# Walking an antibody Fv across ribosomal protein uS17

Target, small ribosomal subunit protein uS17 from Bacteria: MQERRKKFEGVVVSTKMQKTAVVIVERLAKHPLLGKTMKLKKRFIVHDEKMEARVGDKVRIMECRPISKTKKFVIVENLTRQKSRGASNDTATDNVHSG

Starting antibody Fv, numbered sequentially along each chain, with H: for heavy and L: for light: VH: EVQLQQSGPELVQPGASVKISCKTSGYTFTDYDMHWVKQSHGKSLEWIGGILPKYDITSYKQSFKDKATLTVDKSSSTAYMELNSLTSEDSAVYYCATIRLGYWGQGTLVTVSA VL: DILLTQSPAILSVSPGERVSFSCRASQSASRNLHWFQQRINGSPRLLIEYISDLLSGIPSRFSGSGSGTDFTLTINSVESEDIADYYCQQDYGGLITFGSGTKLEIK

Computed backbone of the complex, before any changes:
Amino acid sequence: MQERRKKFEGVVVSTKMQKTAVVIVERLAKHPLLGKTMKLKKRFIVHDEKMEARVGDKVRIMECRPISKTKKFVIVENLTRQKSRGASNDTATDNVHSG
Amino acid sequence: EVQLQQSGPELVQPGASVKISCKTSGYTFTDYDMHWVKQSHGKSLEWIGGILPKYDITSYKQSFKDKATLTVDKSSSTAYMELNSLTSEDSAVYYCATIRLGYWGQGTLVTVSA
Amino acid sequence: DILLTQSPAILSVSPGERVSFSCRASQSASRNLHWFQQRINGSPRLLIEYISDLLSGIPSRFSGSGSGTDFTLTINSVESEDIADYYCQQDYGGLITFGSGTKLEIK
């Protein structure tokens, strides 16, 4: 049985703890009475196995099996680093091989 | 073209404070954190701290937590570092750098006279 | 805190020679090791990100290698414009540390 896991995009705001990043995810929500679009922010404590995230990076996080009581998400893509790579590819999703 | 223009040199007395500016252009100021780096004469580079302008989030090297204060003005795309309680050991060139340390200002010389 | 030790402090070589700069970390920096050049009276210039990723505009004679705690910057054939100080830098875990630097001199 496969289930599509929740994915969010956010900005890394802290990497002070080992293999852990704090990511702010903003989402748009519509006020049910006013119809006005509002920005809502949520902080996620996410797993960063390689510890390659830097504060300010835009990342994609994905729901995973709980690593701890607070870590239920993992960084799956670094969008800032992916955008800047011209010479080599180091993302977790990269399948490029050298022979 | 990305540019980081720092304020000019400072000659100050011990015990005083100085505020160095780093005016940016050519990129979206809020997309990248800003870092500050100290270089004493003839010595290596020493990271002071960084600030993420979008959320006003700072981090500091422990030895600079009581020495340096990082702020930003988003409306002018300018970062600031204030150094307090200056001593002769604070005499150095100070750099700002952004975009994953790929762009650096020209440096600001601070001289603390005896 | 991860300490970065660069050796030797000074390298003196002739034009056209291959030169290597050593950087050793006190504990693993994973892939978070980067290299800078600083010419006299200049600001630092980023050469290489993540051990081996050469930035746009940096000559192909520069390369980086290593893993874990031992890292190397190499200039395959040194040119006179390469006279500078060279620094390694790490940002593993959000703390930024620079190495002590190696000065390159051309005979």

Every structure and every binding outcome below was computed, and none was measured.

## L:G93P

The L:G93P mutant is predicted to bind the target about as tightly as the incumbent, which at this point is the starting design and stays in place. L:G93 sits in the third light-chain loop (CDR-L3), where it makes only slight contact with the target's T15, K16 and M51. Proline lies more fully against K16, but the modelled pose shifts, and two contacts with the target's R54 disappear: a hydrogen bond from the backbone of H:R100 and a salt bridge from L:E49. Perhaps the gain and the losses roughly cancel.

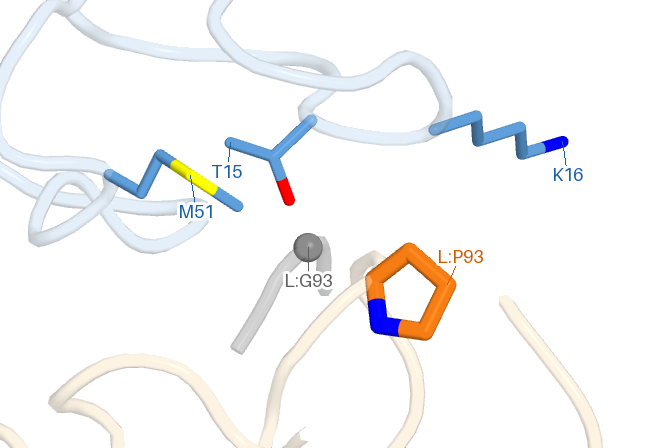
Close-up of L:G93P, with the old side chain in gray, the new one in orange, and target residues T15, K16 and M51 in blue. The close-ups each come from a single predicted structure, whose polar contacts are dashed; the discussion ignores those that don't recur across predictions.

## H:L52Y with H:Y55F

Following H:L52Y and H:Y55F together, predicted binding to the target is reduced, and the incumbent is kept. Both residues sit in CDR-H2. In the incumbent, H:L52 rests against V55 and G56, while H:Y55 covers V11, V13, I24 and K41 and hydrogen-bonds to E26. The mutant has no reliable modelled placement, so its new contacts cannot be read. Phenylalanine lacks the hydroxyl that tyrosine can offer E26, and tyrosine is bulkier than leucine; either might hurt, but this mutant cannot say which does.

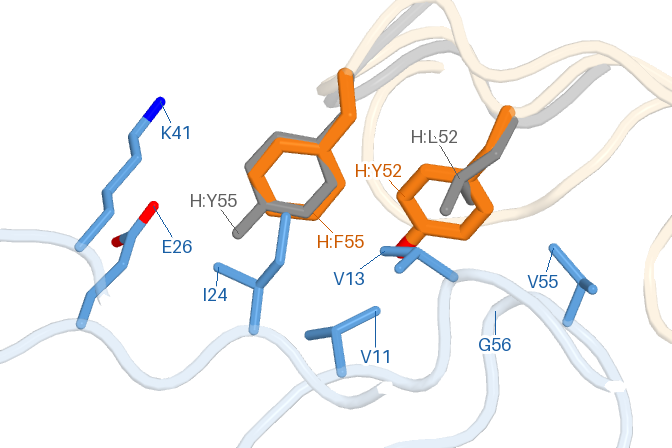
Close-up of H:L52Y and H:Y55F, the mutant laid onto the incumbent's pose, with target residues V11, V13, I24, E26, K41, V55 and G56.

## H:K54E with H:R100S

If H:K54E and H:R100S go ahead together, the incumbent is expected to be by far the better binder of the target, so it remains. H:K54, in CDR-H2, only grazes V11 and E26. H:R100, in CDR-H3, does much more: it lies against R54, hydrogen-bonds to it through its backbone, and forms a salt bridge with D57, despite sitting near the like charges of R54 and R81. The mutant's pose is too uncertain to interpret. One change puts a negative charge near E26 and the other removes D57's positive partner; both are plausible costs, and they are not separated here.

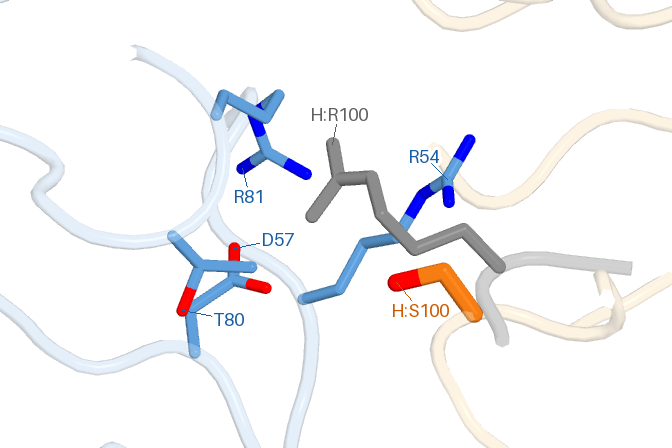
Close-up of H:R100S, from the mutant that also carries H:K54E, with target residues R54, D57, T80 and R81.

## L:G94V

The L:G94V mutant is predicted to bind the target far less tightly than the incumbent, which holds its place. L:G94 is the next CDR-L3 residue after L:G93, and its backbone hydrogen-bonds to T15. With valine there, the model settles on no dependable pose. A likely reason is size: valine adds a branched side chain where glycine has none, and that may crowd a loop held close to the target.

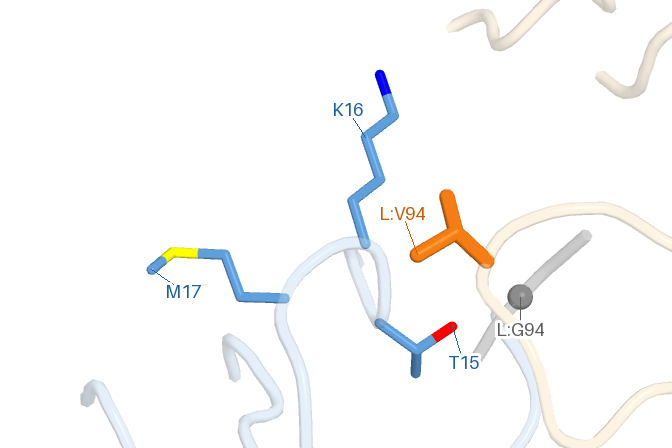
Close-up of L:G94V, the mutant laid onto the incumbent's pose, with target residues T15, K16 and M17.

## H:Y55N

Following H:Y55N, predicted binding to the target is greatly reduced, and the incumbent is retained. H:Y55 is the CDR-H2 tyrosine that spreads over V11, V13, I24 and K41 and hydrogen-bonds to E26. Asparagine leaves the mutant without a trustworthy placement. It is polar, but small and without a ring, so it probably cannot cover this largely greasy patch.

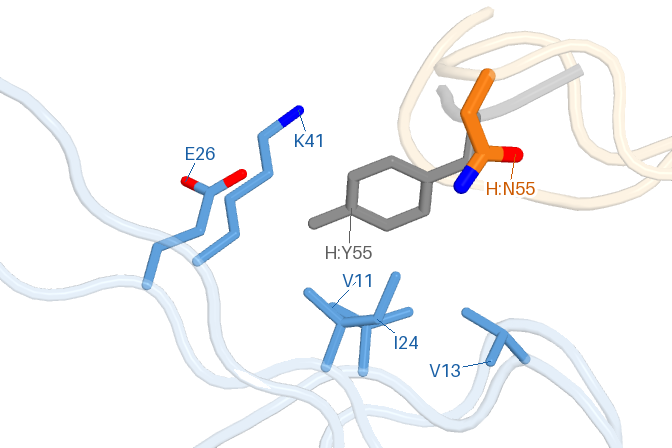
Close-up of H:Y55N, the mutant laid onto the incumbent's pose, with target residues V11, V13, I24, E26 and K41.

## H:R100W

If H:R100W goes ahead, the incumbent is expected to be much the better binder of the target, and it is not replaced. The arginine being removed pairs with D57 and lies along R54. Tryptophan yields no clear modelled pose. It carries no charge to pair with D57 and brings a large, mostly nonpolar ring system; the combination may suit this highly charged corner of the target poorly.

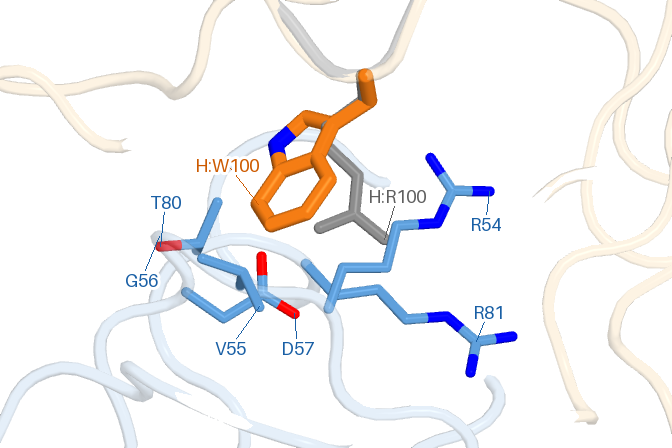
Close-up of H:R100W, the mutant laid onto the incumbent's pose, with target residues R54, V55, G56, D57, T80 and R81.

## H:D31H with H:Y55N

The mutant carrying H:D31H and H:Y55N is predicted to bind the target far less tightly than the incumbent, which stands. H:D31, in CDR-H1, touches G56 only lightly, whereas H:Y55 has the broad contacts already described. Again no dependable pose emerges. H:Y55N alone is already predicted to be very costly, which may be enough to account for this result; what H:D31H contributes stays unknown.

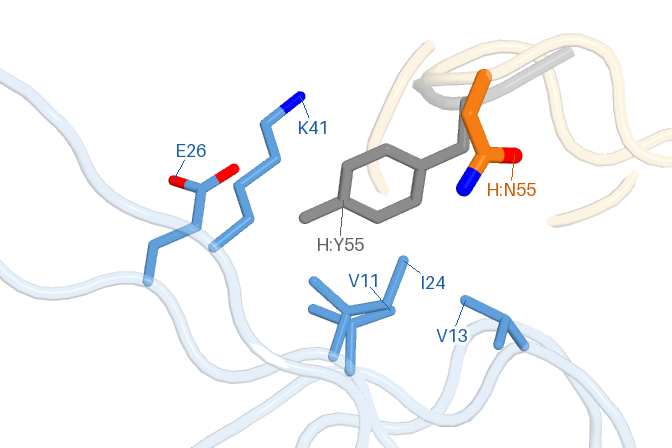
Close-up of H:Y55N, from the mutant that also carries H:D31H, laid onto the incumbent's pose, with target residues V11, V13, I24, E26 and K41.

## H:Y55M

Following H:Y55M, predicted binding to the target drops sharply, and the incumbent carries on. Unlike asparagine, methionine is greasy and fairly long, so it tests whether bulk without a ring will serve against V11, V13, I24 and K41. The mutant cannot be placed with confidence. The inference is that hydrophobic character alone is not enough here, and that the flat aromatic ring matters.

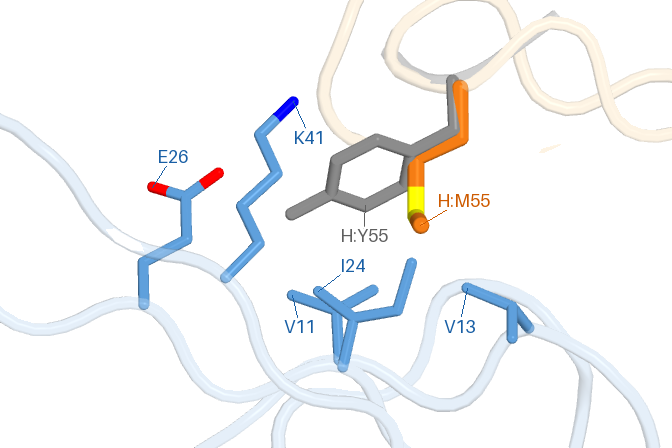
Close-up of H:Y55M, the mutant laid onto the incumbent's pose, with target residues V11, V13, I24, E26 and K41.

## H:I99T with L:Y92S

If H:I99T and L:Y92S go ahead together, the incumbent is expected to be outperformed as a binder of the target. This mutant becomes the new incumbent. H:I99, in CDR-H3, has no lasting contact with the target, and neither does the threonine that replaces it. L:Y92, in CDR-L3, rests against M51, and serine gives that contact up. The listed contacts therefore do not explain the gain, and the two changes cannot be credited separately.

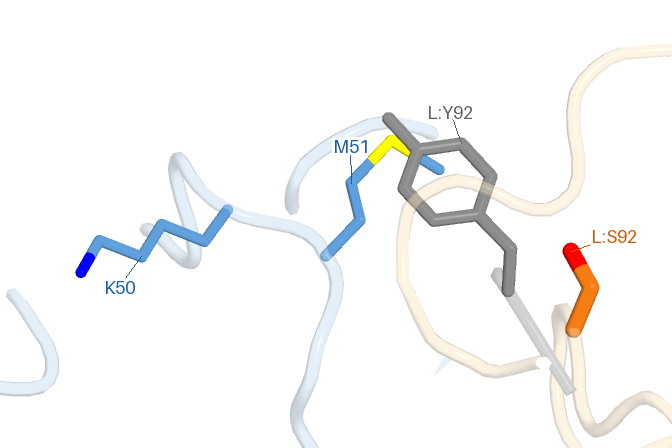
Close-up of L:Y92S, from the mutant that also carries H:I99T, with target residues K50 and M51.

## L:A29G

The L:A29G mutant is predicted to bind the target more tightly than the incumbent, and it takes over that role. Position 29, in CDR-L1, has no lasting target contact before or after, so any benefit must be indirect. Nearby, L:N32 and L:Y50 gain hydrogen bonds to R54. In exchange, L:N32 loses its bond to the backbone of M51, L:D53 moves off R85, and L:D91 loses a salt bridge with R54. Glycine's lack of a side chain may let the loop settle differently.

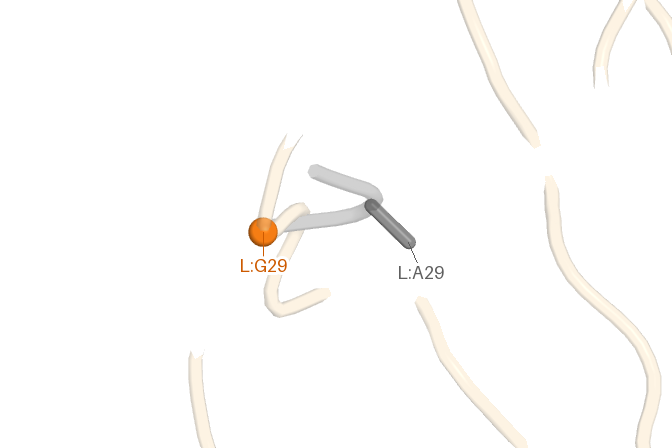
Close-up of L:A29G, the old binder laid onto the new pose, with no target residue close enough to be drawn.

## L:G93P, on the current incumbent

Following L:G93P, predicted binding to the target is essentially unaltered, and the incumbent stays. Proline now reaches K16, M17, Q18 and M51, where glycine made only faint contact with T15 and K16. Around R54 the partners are reshuffled: L:Q89 gains a hydrogen bond and L:D91 a salt bridge, while L:N32 and L:Y50 lose hydrogen bonds and L:E49 its salt bridge. L:N32 bonds to the backbone of M51 instead. As before, gains and losses may balance.

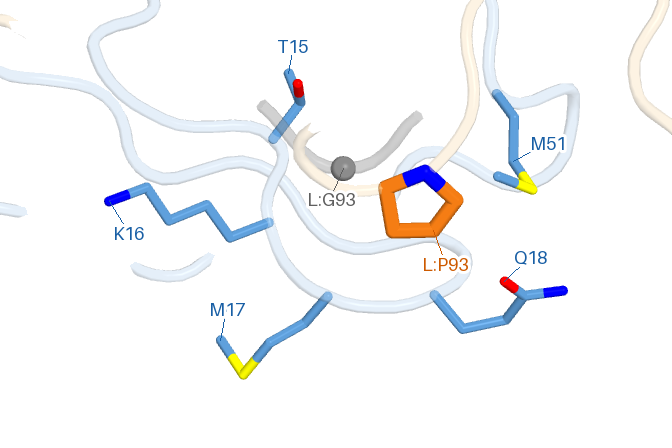
Close-up of L:G93P on the current incumbent, with target residues T15, K16, M17, Q18 and M51.

## H:Y55F

If H:Y55F goes ahead, the incumbent is expected to be matched, not beaten, as a binder of the target, so it is kept. Phenylalanine still covers V11, V13, I24, E26 and K41; what goes is the hydrogen bond to E26. Elsewhere, H:L52 gains contact with V55, while H:R100's backbone and L:Y50 each lose a hydrogen bond to R54. Since the ring stays and the hydroxyl goes, the ring probably does most of the work at this position.

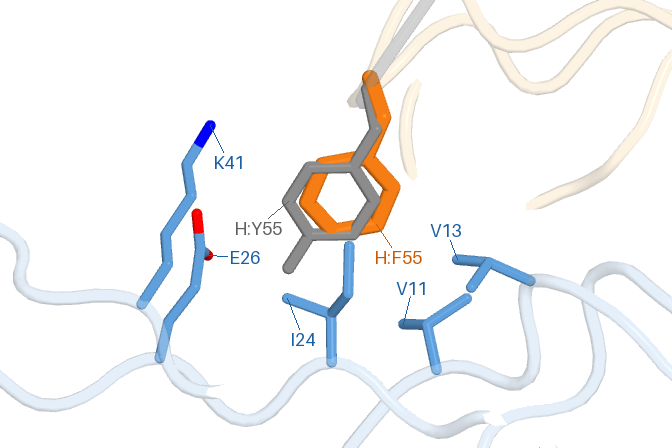
Close-up of H:Y55F, the old binder laid onto the new pose, with target residues V11, V13, I24, E26 and K41.

## H:R100H

The H:R100H mutant is predicted to bind the target more tightly than the incumbent, and becomes the incumbent itself. Arginine's salt bridge with D57 gives way to a hydrogen bond from histidine, which still lies against R54. Histidine usually carries less positive charge than arginine, so it may ease repulsion from R54 and R81 while keeping D57 as a partner. L:N32 also settles against E52 and R54 and bonds to the backbone of M51, though it loses its hydrogen bond to R54. H:Y32 leaves T80, and L:H34 no longer rests against R54.

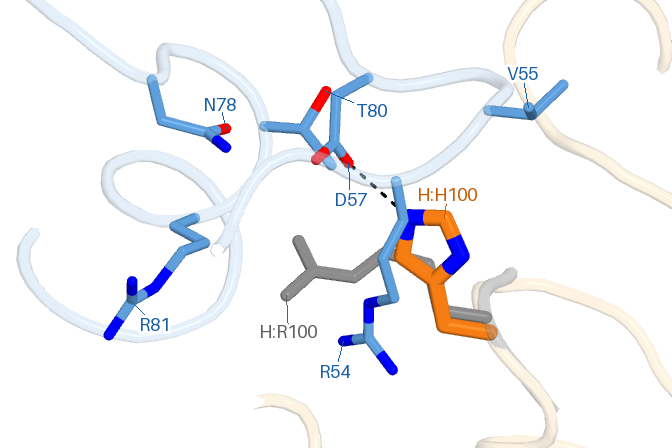
Close-up of H:R100H, with target residues R54, V55, D57, N78, T80 and R81.

## H:L52E

Following H:L52E, predicted binding to the target is severely reduced, and the incumbent remains. H:L52 nestles against V13 and V55. Glutamate leaves the mutant with no reliable pose, probably because a charged side chain is a poor match for two valines.

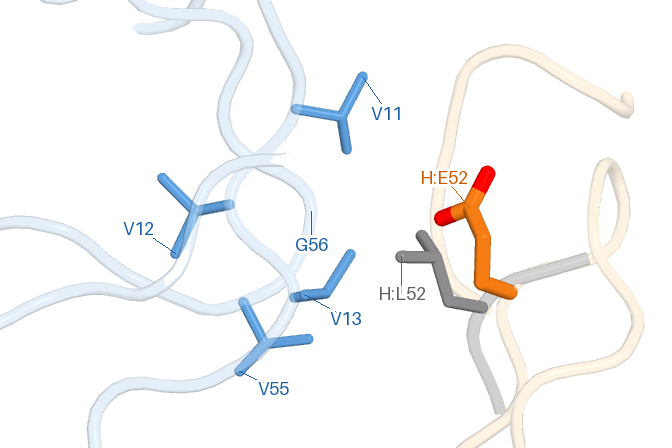
Close-up of H:L52E, the mutant laid onto the incumbent's pose, with target residues V11, V12, V13, V55 and G56.

## L:L55Q

If L:L55Q goes ahead, the incumbent is expected to be matched as a binder of the target, and it keeps its place. Position 55, in CDR-L2, has no lasting target contact with either side chain. The pose shifts somewhat, for no reason the contacts reveal.

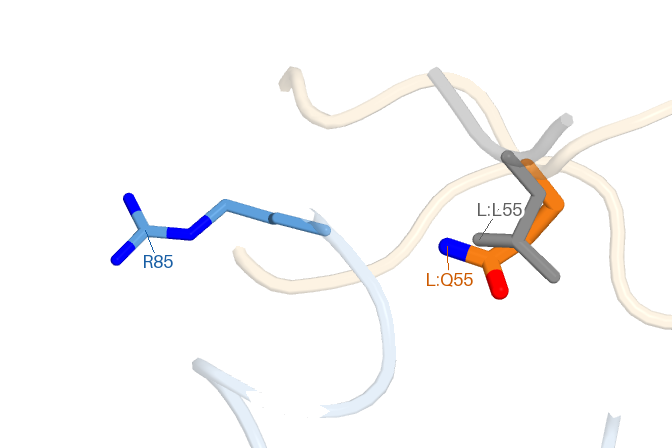
Close-up of L:L55Q, with target residue R85.

## H:Y55N, on the current incumbent

The H:Y55N mutant is once more predicted to bind the target far less tightly than the incumbent, which is retained. The improvements made elsewhere do not rescue it: the pose is again unreliable, and asparagine still offers no ring for V11, V13, I24 and K41.

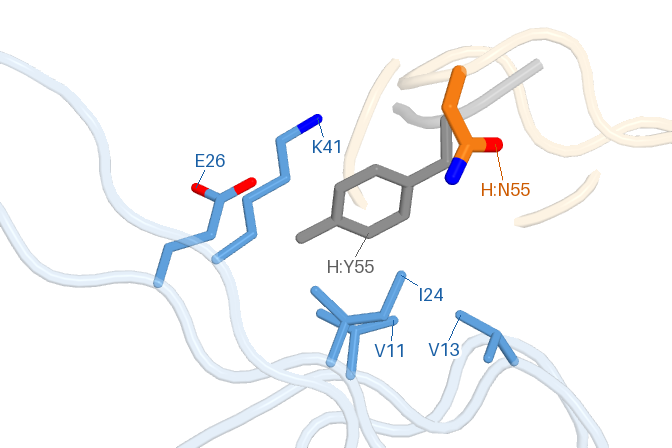
Close-up of H:Y55N on the current incumbent, the mutant laid onto the incumbent's pose, with target residues V11, V13, I24, E26 and K41.

## H:G102L

Following H:G102L, predicted binding to the target is about the same, and the incumbent is not displaced. H:G102, in CDR-H3, has no lasting target contact; leucine lies against R85. The pose shifts, and R85 also gains a backbone hydrogen bond from H:T99, another from the backbone of L:S56, and contact with L:E49. Why these additions bring no predicted benefit is not clear from the contacts.

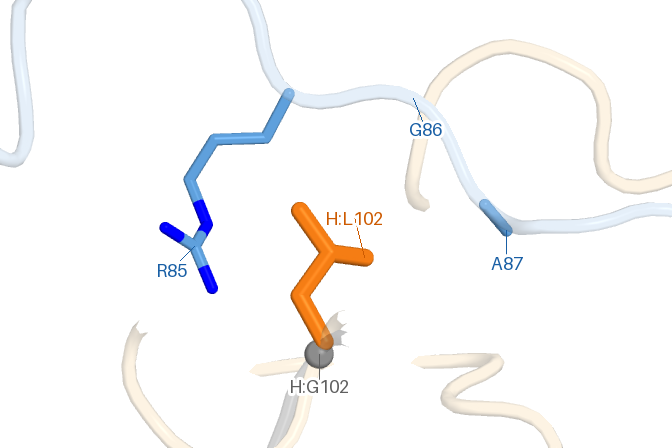
Close-up of H:G102L, the old binder laid onto the new pose, with target residues R85, G86 and A87.

## The best design

The best design overall is the H:R100H mutant, which also carries H:I99T, L:Y92S and L:A29G. It is predicted to bind far better than the start, with moderate confidence in its modelled interface.

Final design: VH: EVQLQQSGPELVQPGASVKISCKTSGYTFTDYDMHWVKQSHGKSLEWIGGILPKYDITSYKQSFKDKATLTVDKSSSTAYMELNSLTSEDSAVYYCATTHLGYWGQGTLVTVSA VL: DILLTQSPAILSVSPGERVSFSCRASQSGSRNLHWFQQRINGSPRLLIEYISDLLSGIPSRFSGSGSGTDFTLTINSVESEDIADYYCQQDSGGLITFGSGTKLEIK

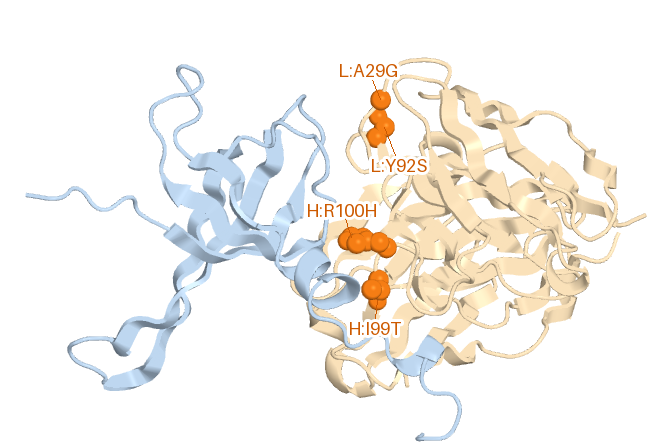
The whole final complex, target in pale blue and binder in pale orange, with the side chains that differ from the start as orange spheres.

## What uS17 wants from a binder

The predictions favor an aromatic ring at H:55, laid over V11, V13, I24 and K41. Tyrosine and phenylalanine score alike there, while asparagine and methionine fail badly. Beside it, H:52 favors a greasy side chain against V13 and V55; glutamate is strongly disfavored, and tyrosine is doubtful, having been tried only alongside H:Y55F.

At H:100, the predictions favor a polar side chain that can reach D57 without adding much positive charge near R54 and R81. Histidine does better than arginine, and tryptophan is to be avoided. Serine looks poor, but it was tried only together with H:K54E. Lysine at H:54 forms a modelled salt bridge with E26 in the final design, which is a reason to keep it, though not proof that it matters.

On the light chain, L:94 favors glycine over valine, while L:93 accepts glycine or proline. L:R31 pairs with E52, and L:E49 with R54; these opposite charges look sensible to preserve, but neither position was tested. Finally, L:A29G shows that a residue without direct contact can still shift the prediction, so positions behind the interface deserve attention too.